Biochemist: How does a binder grip a site where exposed aromatic rings, which favor burial, sit among charged side chains that favor water? Our target is a DUF6950 domain-containing protein, and the binder is a 68-residue minibinder.

Target: MNANAKLAAFVTQRNCEPFKWGKNDCCLLISDWVLFATGNDVAADFRGAYRSKTGAFKQLFKRGLNDVQSVFKDRLNPEVPIAYARRGDIALVEFNNEYVGGIVTVNAVVCVGDNGLVTLPMSAVKAVYPLEPRDV

Starting binder: DFAYYFKLFFKYVDKVENNPALRDLRAEALRQLKKFKDAPNDDEELIERRENNLHKAAKAFVLAYEGQ

Folding the sequences together gives this model.
């Protein structure tokens, strides 16, 4: 299955999955996608380790991390310019005055919302982390 | 809020120089950070209480740092 077909299948599967800290949240959506697309689980040590926002912060602080961006810099491929974003790349996205994880689609980004995936414009993207290593 | 002050705490924590009051506030915030990190994962009330304590300590350091 090629990367675009994997992305479509993943989005279809997760489209109605509700938000839940430690199971389906702004970082675990990203790690689930990376695992599905590449076989690498970048967040294996986080899964099920917390069930609240404060619990999530505790897990970050134990690892010397403090926000979603620091997780992405620690766990993902080096950042690329936003103009070079491709479908399936990971995005740092501004949503409700917070930075959350998202997945680049067609001229948009999807993030986990309360009751499923929500679509945000590329103008909300603050950084892009390629799905596979990329020379830019 | 907590995220705001902790982000600033992390930004400033290694920039404390010859100021004993700032070093004392940093030491207290680091002590509270260790207590927060050491809370059992299943004890949500303790995690929240220790986050509040860390918030207060980080805020005290940041305000003192910015006021020097």
């Amino acid at each position: 299955m090629n990367a675009n077909a994997k992305l479509a299948a993943f989005v279809t599967q997760r489209n109605c999955e509700p938000f839940k800290w430690g199971k389906n949240d702004c970082c675990l959506l990203i790690s689930d996608w990376v695992l599905f697309a590449t076989g690498n689980d970048v967040a294996a040590d986080f899964r099920g380790a917390y069930r609240s926002k404060t619990g999530a912060f505790k897990q970050l602080f134990k690892r010397g991390l403090n926000d979603v961006q620091s997780v992405f810099k620690d766990r993902l491929n080096p950042e690329v310019p936003i103009a070079y974003a491709r479908r399936g790349d990971i995005a740092l996205v501004e949503f409700n005055n917070e930075y959350v994880g998202g997945i680049v689609t067609v001229n948009a980004v999807v993030c986990v919302g309360d009751n499923g995936l929500v679509t945000l414009p590329m103008s909300a993207v603050k950084a892009v982390y390629p799905l596979e290593p990329r020379d830019v | 809020d907590f995220a705001y002050y902790f982000k600033l705490f992390f930004k400033y924590v290694d920039k404390v120089e010859n100021n004993p009051a700032l070093r004392d506030l940093r030491a207290e915030a680091l002590r509270q950070l260790k207590k927060f990190k050491d809370a059992p994962n299943d004890d949500e009330e303790l995690i929240e209480r220790r986050e509040n304590n860390l918030h207060k300590a980080a805020k005290a350091f940041v305000l003192a740092y910015e006021g020097q």

Structural biologist: All structures and outcomes here are a model's predictions, plausible but unmeasured. A target helix presents Phe57 and Phe61 among Thr54, Lys58, Gln59 and Lys62, with Arg51, Ser52, Asn66 and Asp67 in flanking loops. The binder meets this site with three helices and a loop.

Biochemist: For the first trial, would I regret ordering Leu33Tyr?

Structural biologist: Probably; predicted binding gets far worse. Leu33, in the binder's second helix, rests against target Phe61, whereas the tyrosine variant has no reliable bound arrangement. A larger, hydroxyl-bearing ring may fit poorly there.

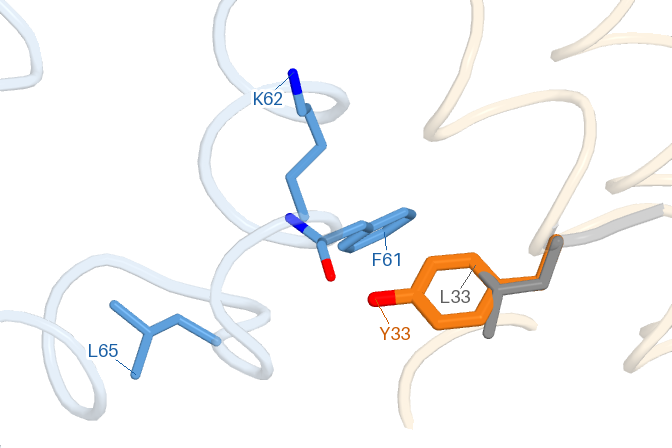
Leu33Tyr is laid onto the earlier pose, with the old side chain gray, the new one orange, and target Phe61, Lys62 and Leu65 blue. Dashes in these pictures mark polar contacts in a single prediction; some don't hold up in repeat predictions, and the text doesn't count them.

Biochemist: Up, down or flat: what does Val16Ala do to binding?

Structural biologist: Up, in the prediction, making this the incumbent, our best design so far. Neither residue at this first-helix position steadily touches the target. Elsewhere, binder Phe10 gains contact with target Phe61 while binder Phe2 loses it, so the benefit may come indirectly from repacking.

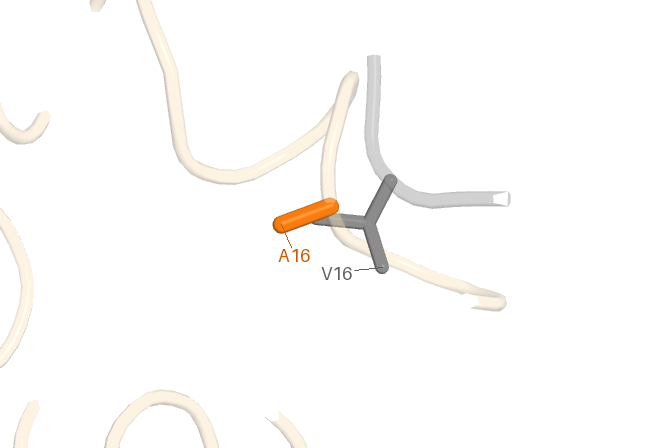
Val16Ala is shown with no target residue close enough to draw.

Biochemist: Does the Phe36Leu variant hold the target as well as the incumbent?

Structural biologist: No, it is predicted to hold far less well. Phe36, in the second helix, lies against target Phe57, Lys58 and Phe61. With leucine, the binder cannot be placed confidently, suggesting that a smaller hydrophobe cannot replace the broad ring.

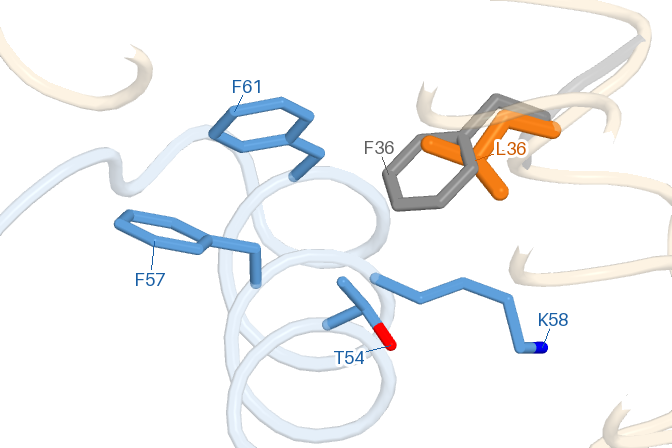
Phe36Leu is laid onto the earlier pose beside target Thr54, Phe57, Lys58 and Phe61.

Biochemist: Does Phe6Met with Lys34Gln leave less affinity than the incumbent has, or more?

Structural biologist: Far more, as modelled, and both substitutions carry forward. Met6, in the first helix, keeps the phenylalanine's contact with target Phe61, and binder Phe2 regains that ring. Position 34, in the second helix, has no steady target contact before or after. Flexible methionine may ease packing, but this trial cannot credit either substitution alone.

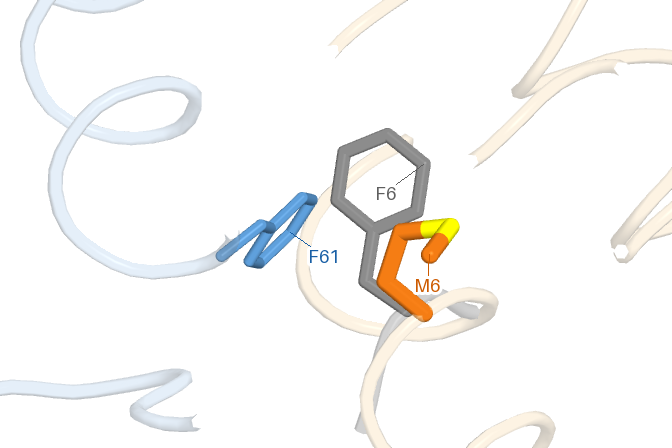
Phe6Met is shown with target Phe61.

Biochemist: Does binding get worse or better with Phe36Thr and Asn41Glu?

Structural biologist: Far worse, by prediction, with no dependable complex. In the incumbent, Phe36 touches target Thr54, Phe57, Lys58 and Phe61, while loop residue Asn41 hydrogen-bonds to target Lys58 and Gln59. Threonine offers much less surface, and glutamate lacks the amide's hydrogen-bond donor; either could matter.

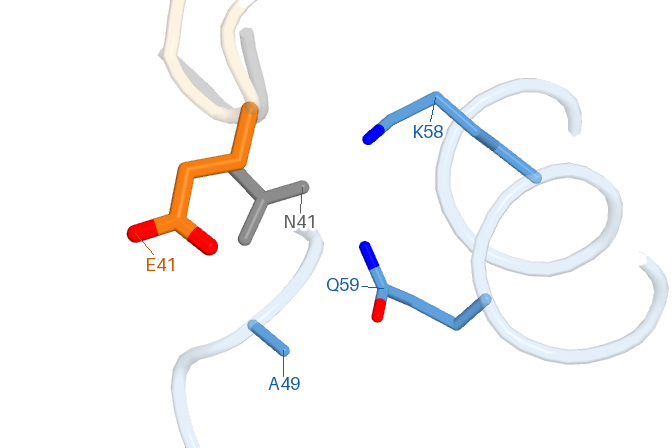
Asn41Glu is laid onto the earlier pose near target Ala49, Lys58 and Gln59.

Biochemist: Does Phe36Leu, now made in the current incumbent, reduce affinity or raise it?

Structural biologist: It sharply reduces predicted affinity. The ring's contacts with target Thr54, Phe57, Lys58 and Phe61 give way to an uncertain placement. Met6 and Gln34 apparently do not make the binder's ring dispensable.

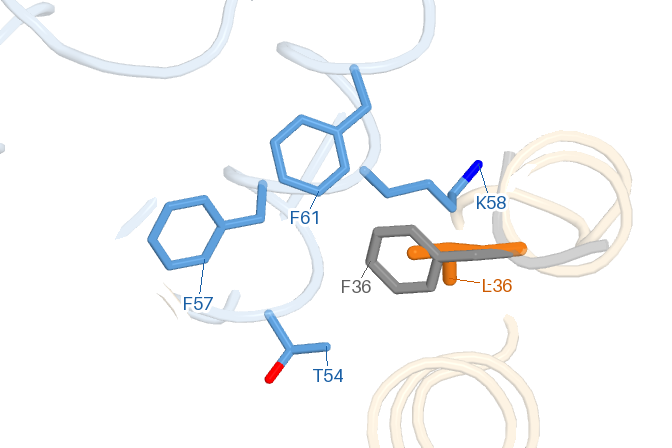
Phe36Leu is overlaid on the incumbent's pose with target Thr54, Phe57, Lys58 and Phe61.

Biochemist: Is Lys7His with Ala39Lys an order I'd regret?

Structural biologist: Probably; computed binding is far worse, and no convincing pose emerges. Lys7, in the first helix, forms a salt bridge with target Asp67, which shorter, mostly neutral histidine would struggle to keep. The binder's Ala39 backbone hydrogen-bonds to target Lys58, so lysine in that loop might bring like charges together. The two effects cannot be separated.

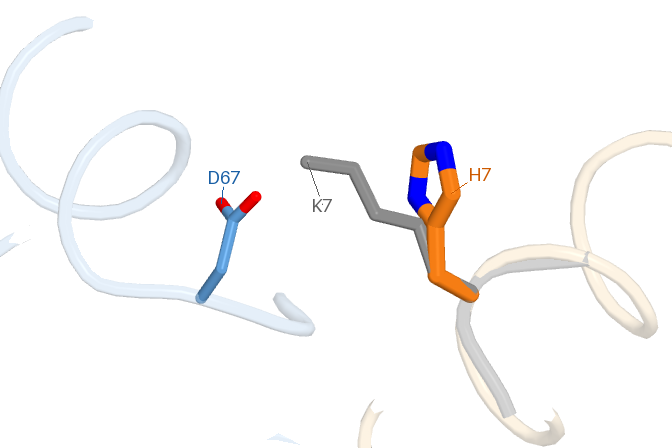
Lys7His is laid onto the earlier pose beside target Asp67.

Biochemist: With Ala3Val and Ile47Glu, is binding up, down or flat?

Structural biologist: Far down in the model, and the pose shifts. In the first helix, Ala3 touches target Phe57, while Val3 also reaches Thr54 and Phe61. In the third, Ile47's packing against target Thr54 and Lys58 gives way to a Glu47 salt bridge with target Lys62. Other first-helix contacts rearrange, and binder Lys7 and Leu33 lose target Asp67 and Phe61, respectively. The new contacts apparently fail to repay the losses.

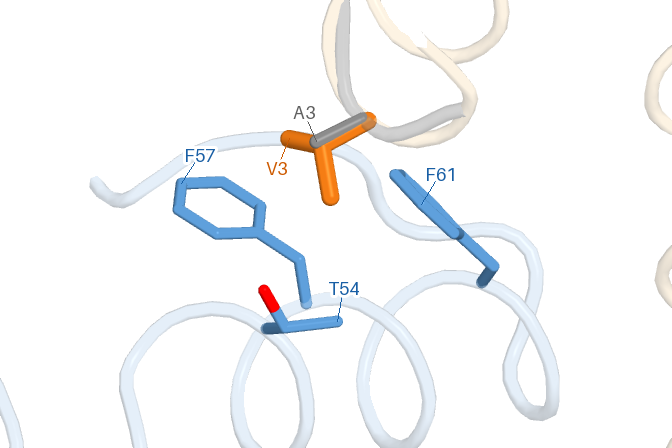
Ala3Val is shown with target Thr54, Phe57 and Phe61, the old binder laid onto the new pose.

Biochemist: With Met6Gln and Lys37Ala, does the binder hold on as well as before?

Structural biologist: No, its predicted hold is far weaker, with no trustworthy pose. Met6 touches target Phe61, and Lys37, in the second helix, lies against target Phe61 and Lys62. One substitution adds polarity and the other removes most of a side chain, so both may reduce nonpolar cover for that ring.

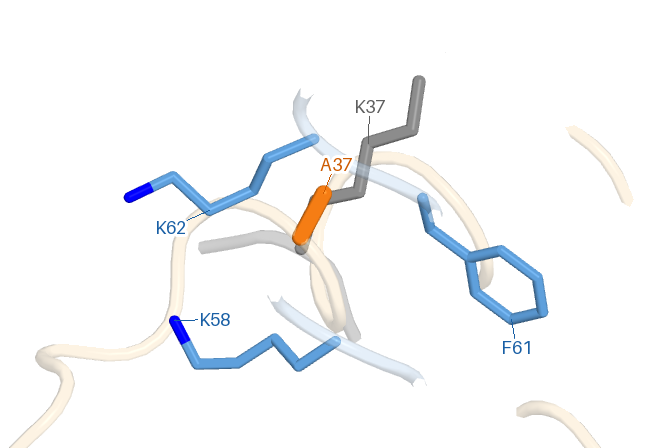
Lys37Ala is shown with target Lys58, Phe61 and Lys62.

Biochemist: Does the variant with Phe2Gln and Glu48Pro have less affinity than the incumbent, or more?

Structural biologist: Far less is predicted, and its placement is unresolved. Phe2, in the first helix, contacts target Phe57 and Phe61, while Glu48, in the third, only grazes target Thr54. Glutamine gives up aromatic packing, and proline can disrupt a helix even from a peripheral position, so either may be responsible.

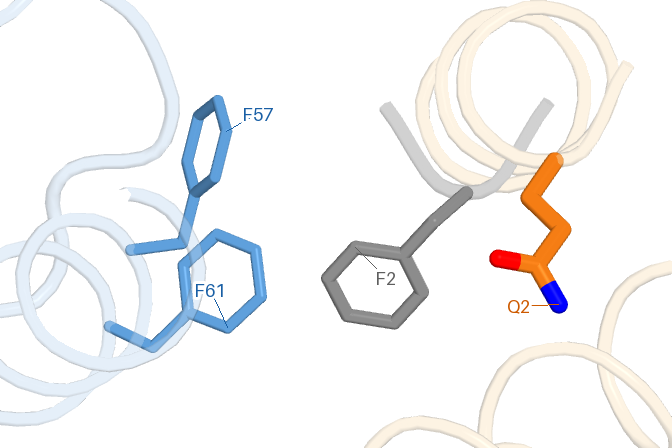
Phe2Gln is shown with target Phe57 and Phe61.

Biochemist: Is binding worse or better with Lys37Leu and Ile47Leu?

Structural biologist: Most likely neither; the prediction is about the same, so the incumbent stays. Leu37 keeps the contacts with target Phe61 and Lys62, suggesting that lysine's charge is dispensable here. Leu47 keeps target Lys58 but loses Thr54, and binder Leu33 and Leu54 lose target Phe61, without evident net cost.

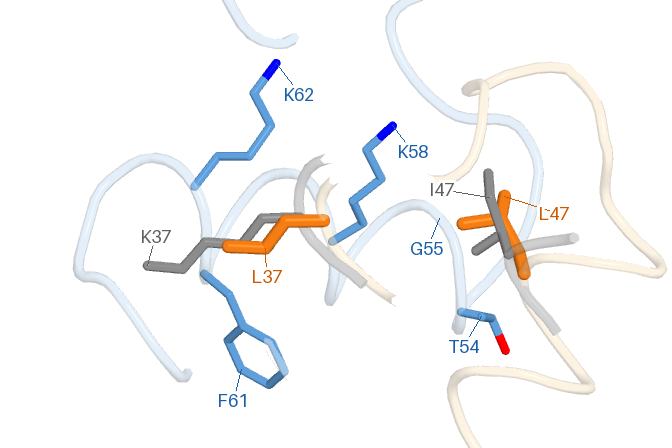
Lys37Leu and Ile47Leu are shown with target Thr54, Gly55, Lys58, Phe61 and Lys62.

Biochemist: Do Lys37Tyr and Asn41Asp together lower affinity or raise it?

Structural biologist: They greatly lower modelled affinity, leaving no reliable complex. Tyrosine may be too bulky where Lys37 meets target Phe61 and Lys62. Aspartate could attract target Lys58, but might upset the hydrogen bonds that binder Asn41 makes with it and with target Gln59. Neither explanation is isolated.

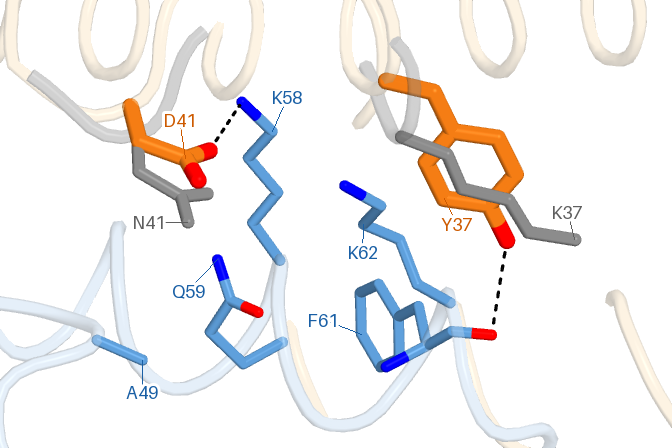
Asn41Asp and Lys37Tyr are shown with target Ala49, Lys58, Gln59, Phe61 and Lys62.

Biochemist: Would I regret ordering Lys37Val alone?

Structural biologist: Probably; predicted binding gets worse. Valine touches target Phe61 and Lys62 just as lysine does, so the contacts don't explain it. Its short, beta-branched side chain may cover them less well or suit the binder's helix less.

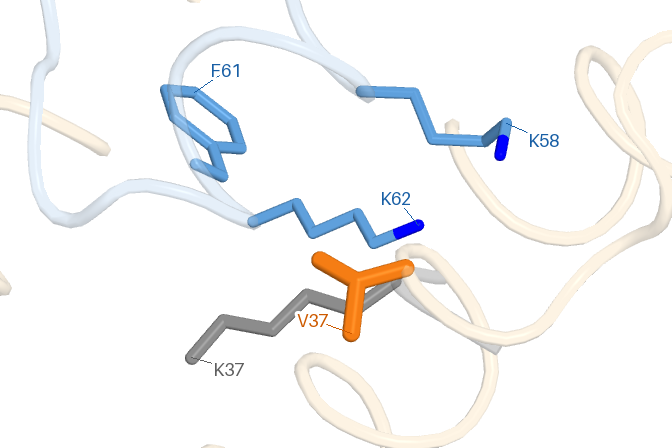
Lys37Val is shown with target Lys58, Phe61 and Lys62.

Biochemist: Up, down or flat for Glu51Ala?

Structural biologist: Up, as computed, and this becomes the incumbent. Binder Glu51, in the third helix, packs against and hydrogen-bonds to target Thr54. Alanine only brushes that threonine, but binder Glu48 takes over both interactions. Trimming one glutamate may let its neighbor sit better, and alanine itself favors helices.

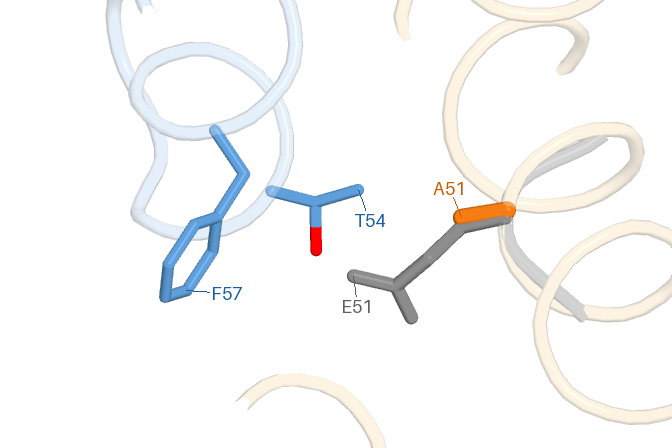
Glu51Ala is shown with target Thr54 and Phe57.

Biochemist: Does the Phe10Tyr variant hold on as well as this incumbent?

Structural biologist: Yes, about as well in the prediction, and it is not carried forward. Either ring at this first-helix position lies against target Phe61 and Asn66. The added hydroxyl seems tolerated without contributing anything.

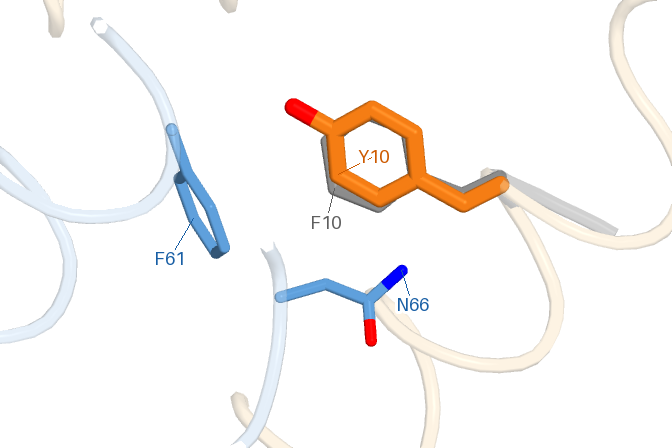
Phe10Tyr is shown with target Phe61 and Asn66.

Biochemist: Does Phe36Lys leave the binder with less affinity or more?

Structural biologist: Far less, by prediction, and no clear pose replaces the packing against target Thr54, Phe57, Lys58 and Phe61. Repulsion from target Lys58 might contribute, but loss of the ring is what this trial shares with the leucine and threonine variants.

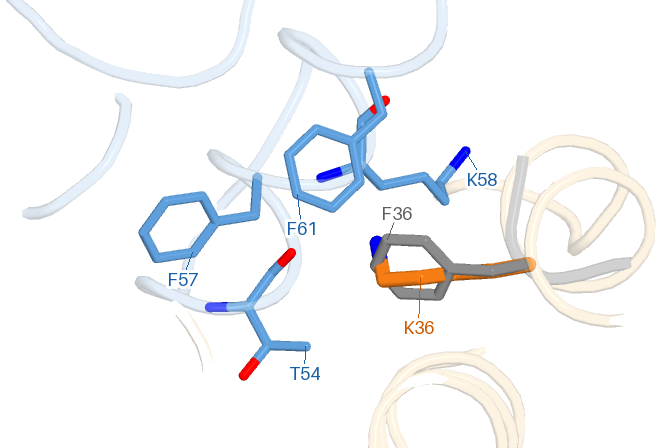
Phe36Lys is laid onto the earlier pose among target Thr54, Phe57, Lys58 and Phe61.

Biochemist: Do Glu44Asp and Ile47His make binding worse or better?

Structural biologist: Worse, the model suggests. In the third helix, Glu44 rests against target Arg51 and hydrogen-bonds to Ser52, whereas Asp44 makes only a salt bridge with that arginine. His47 keeps isoleucine's packing against target Thr54 and Lys58, adding hydrogen bonds to Thr54 and the Gly55 backbone. Binder Phe2 and Ala51 gain packing on target Thr54, and Asn41 replaces Asp42 in the binder's backbone hydrogen bond to target Arg51. However, binder Lys7 loses target Asp67 and binder Phe36 loses target Phe57, which may outweigh the gains.

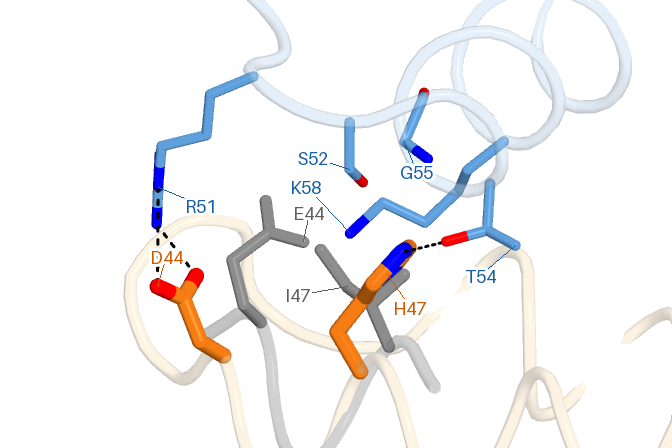
Ile47His and Glu44Asp are shown with target Arg51, Ser52, Thr54, Gly55 and Lys58.

Biochemist: Which design ranks best overall?

Structural biologist: The one carrying Phe6Met, Val16Ala, Lys34Gln and Glu51Ala. It is predicted to bind far better than the start, and its modelled interface is confident.

Its sequence is: DFAYYMKLFFKYVDKAENNPALRDLRAEALRQLQKFKDAPNDDEELIERRANNLHKAAKAFVLAYEGQ

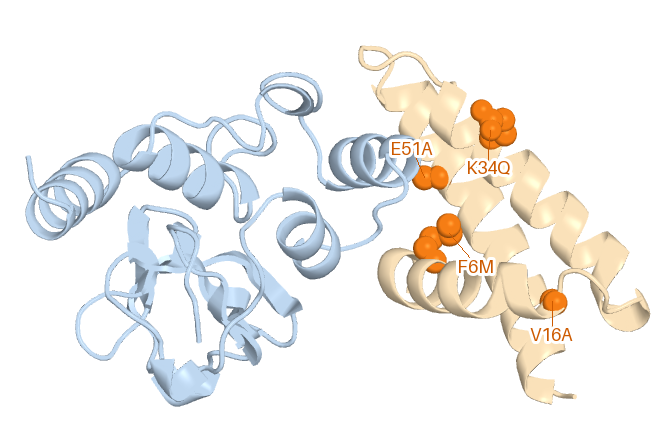
The whole final complex shows the target in pale blue and the binder in pale orange, with side chains that differ from the start as orange spheres.

Biochemist: So what does this target want from a binder?

Structural biologist: The predictions favor a fitted nonpolar cover over target Phe57 and Phe61. Binder Phe36 is the clearest requirement, supported by Phe2, Ala3, Met6, Phe10, Leu33 and Leu54. Position 10 accepts either phenylalanine or tyrosine. Position 37 seems to want aliphatic reach, from lysine or, in a paired trial, leucine. Alanine is favored at binder positions 16 and 51, where direct contact is absent or minimal.

Around that core, the favored design pairs binder Lys7 with target Asp67, the binder's Asn41 amide with target Lys58 and Gln59, and binder Glu44 and Glu48 with target Ser52 and Thr54, respectively. Binder Ile47 lies against target Thr54 and Lys58, and the loop backbone bonds to target Arg51 and Lys58. These preferences are less certain, because the substitutions there come only in pairs.

The predictions argue against losing the ring at binder position 36, putting tyrosine at 33 or valine at 37, and adding polar contacts at the expense of the existing aromatic packing and salt bridge.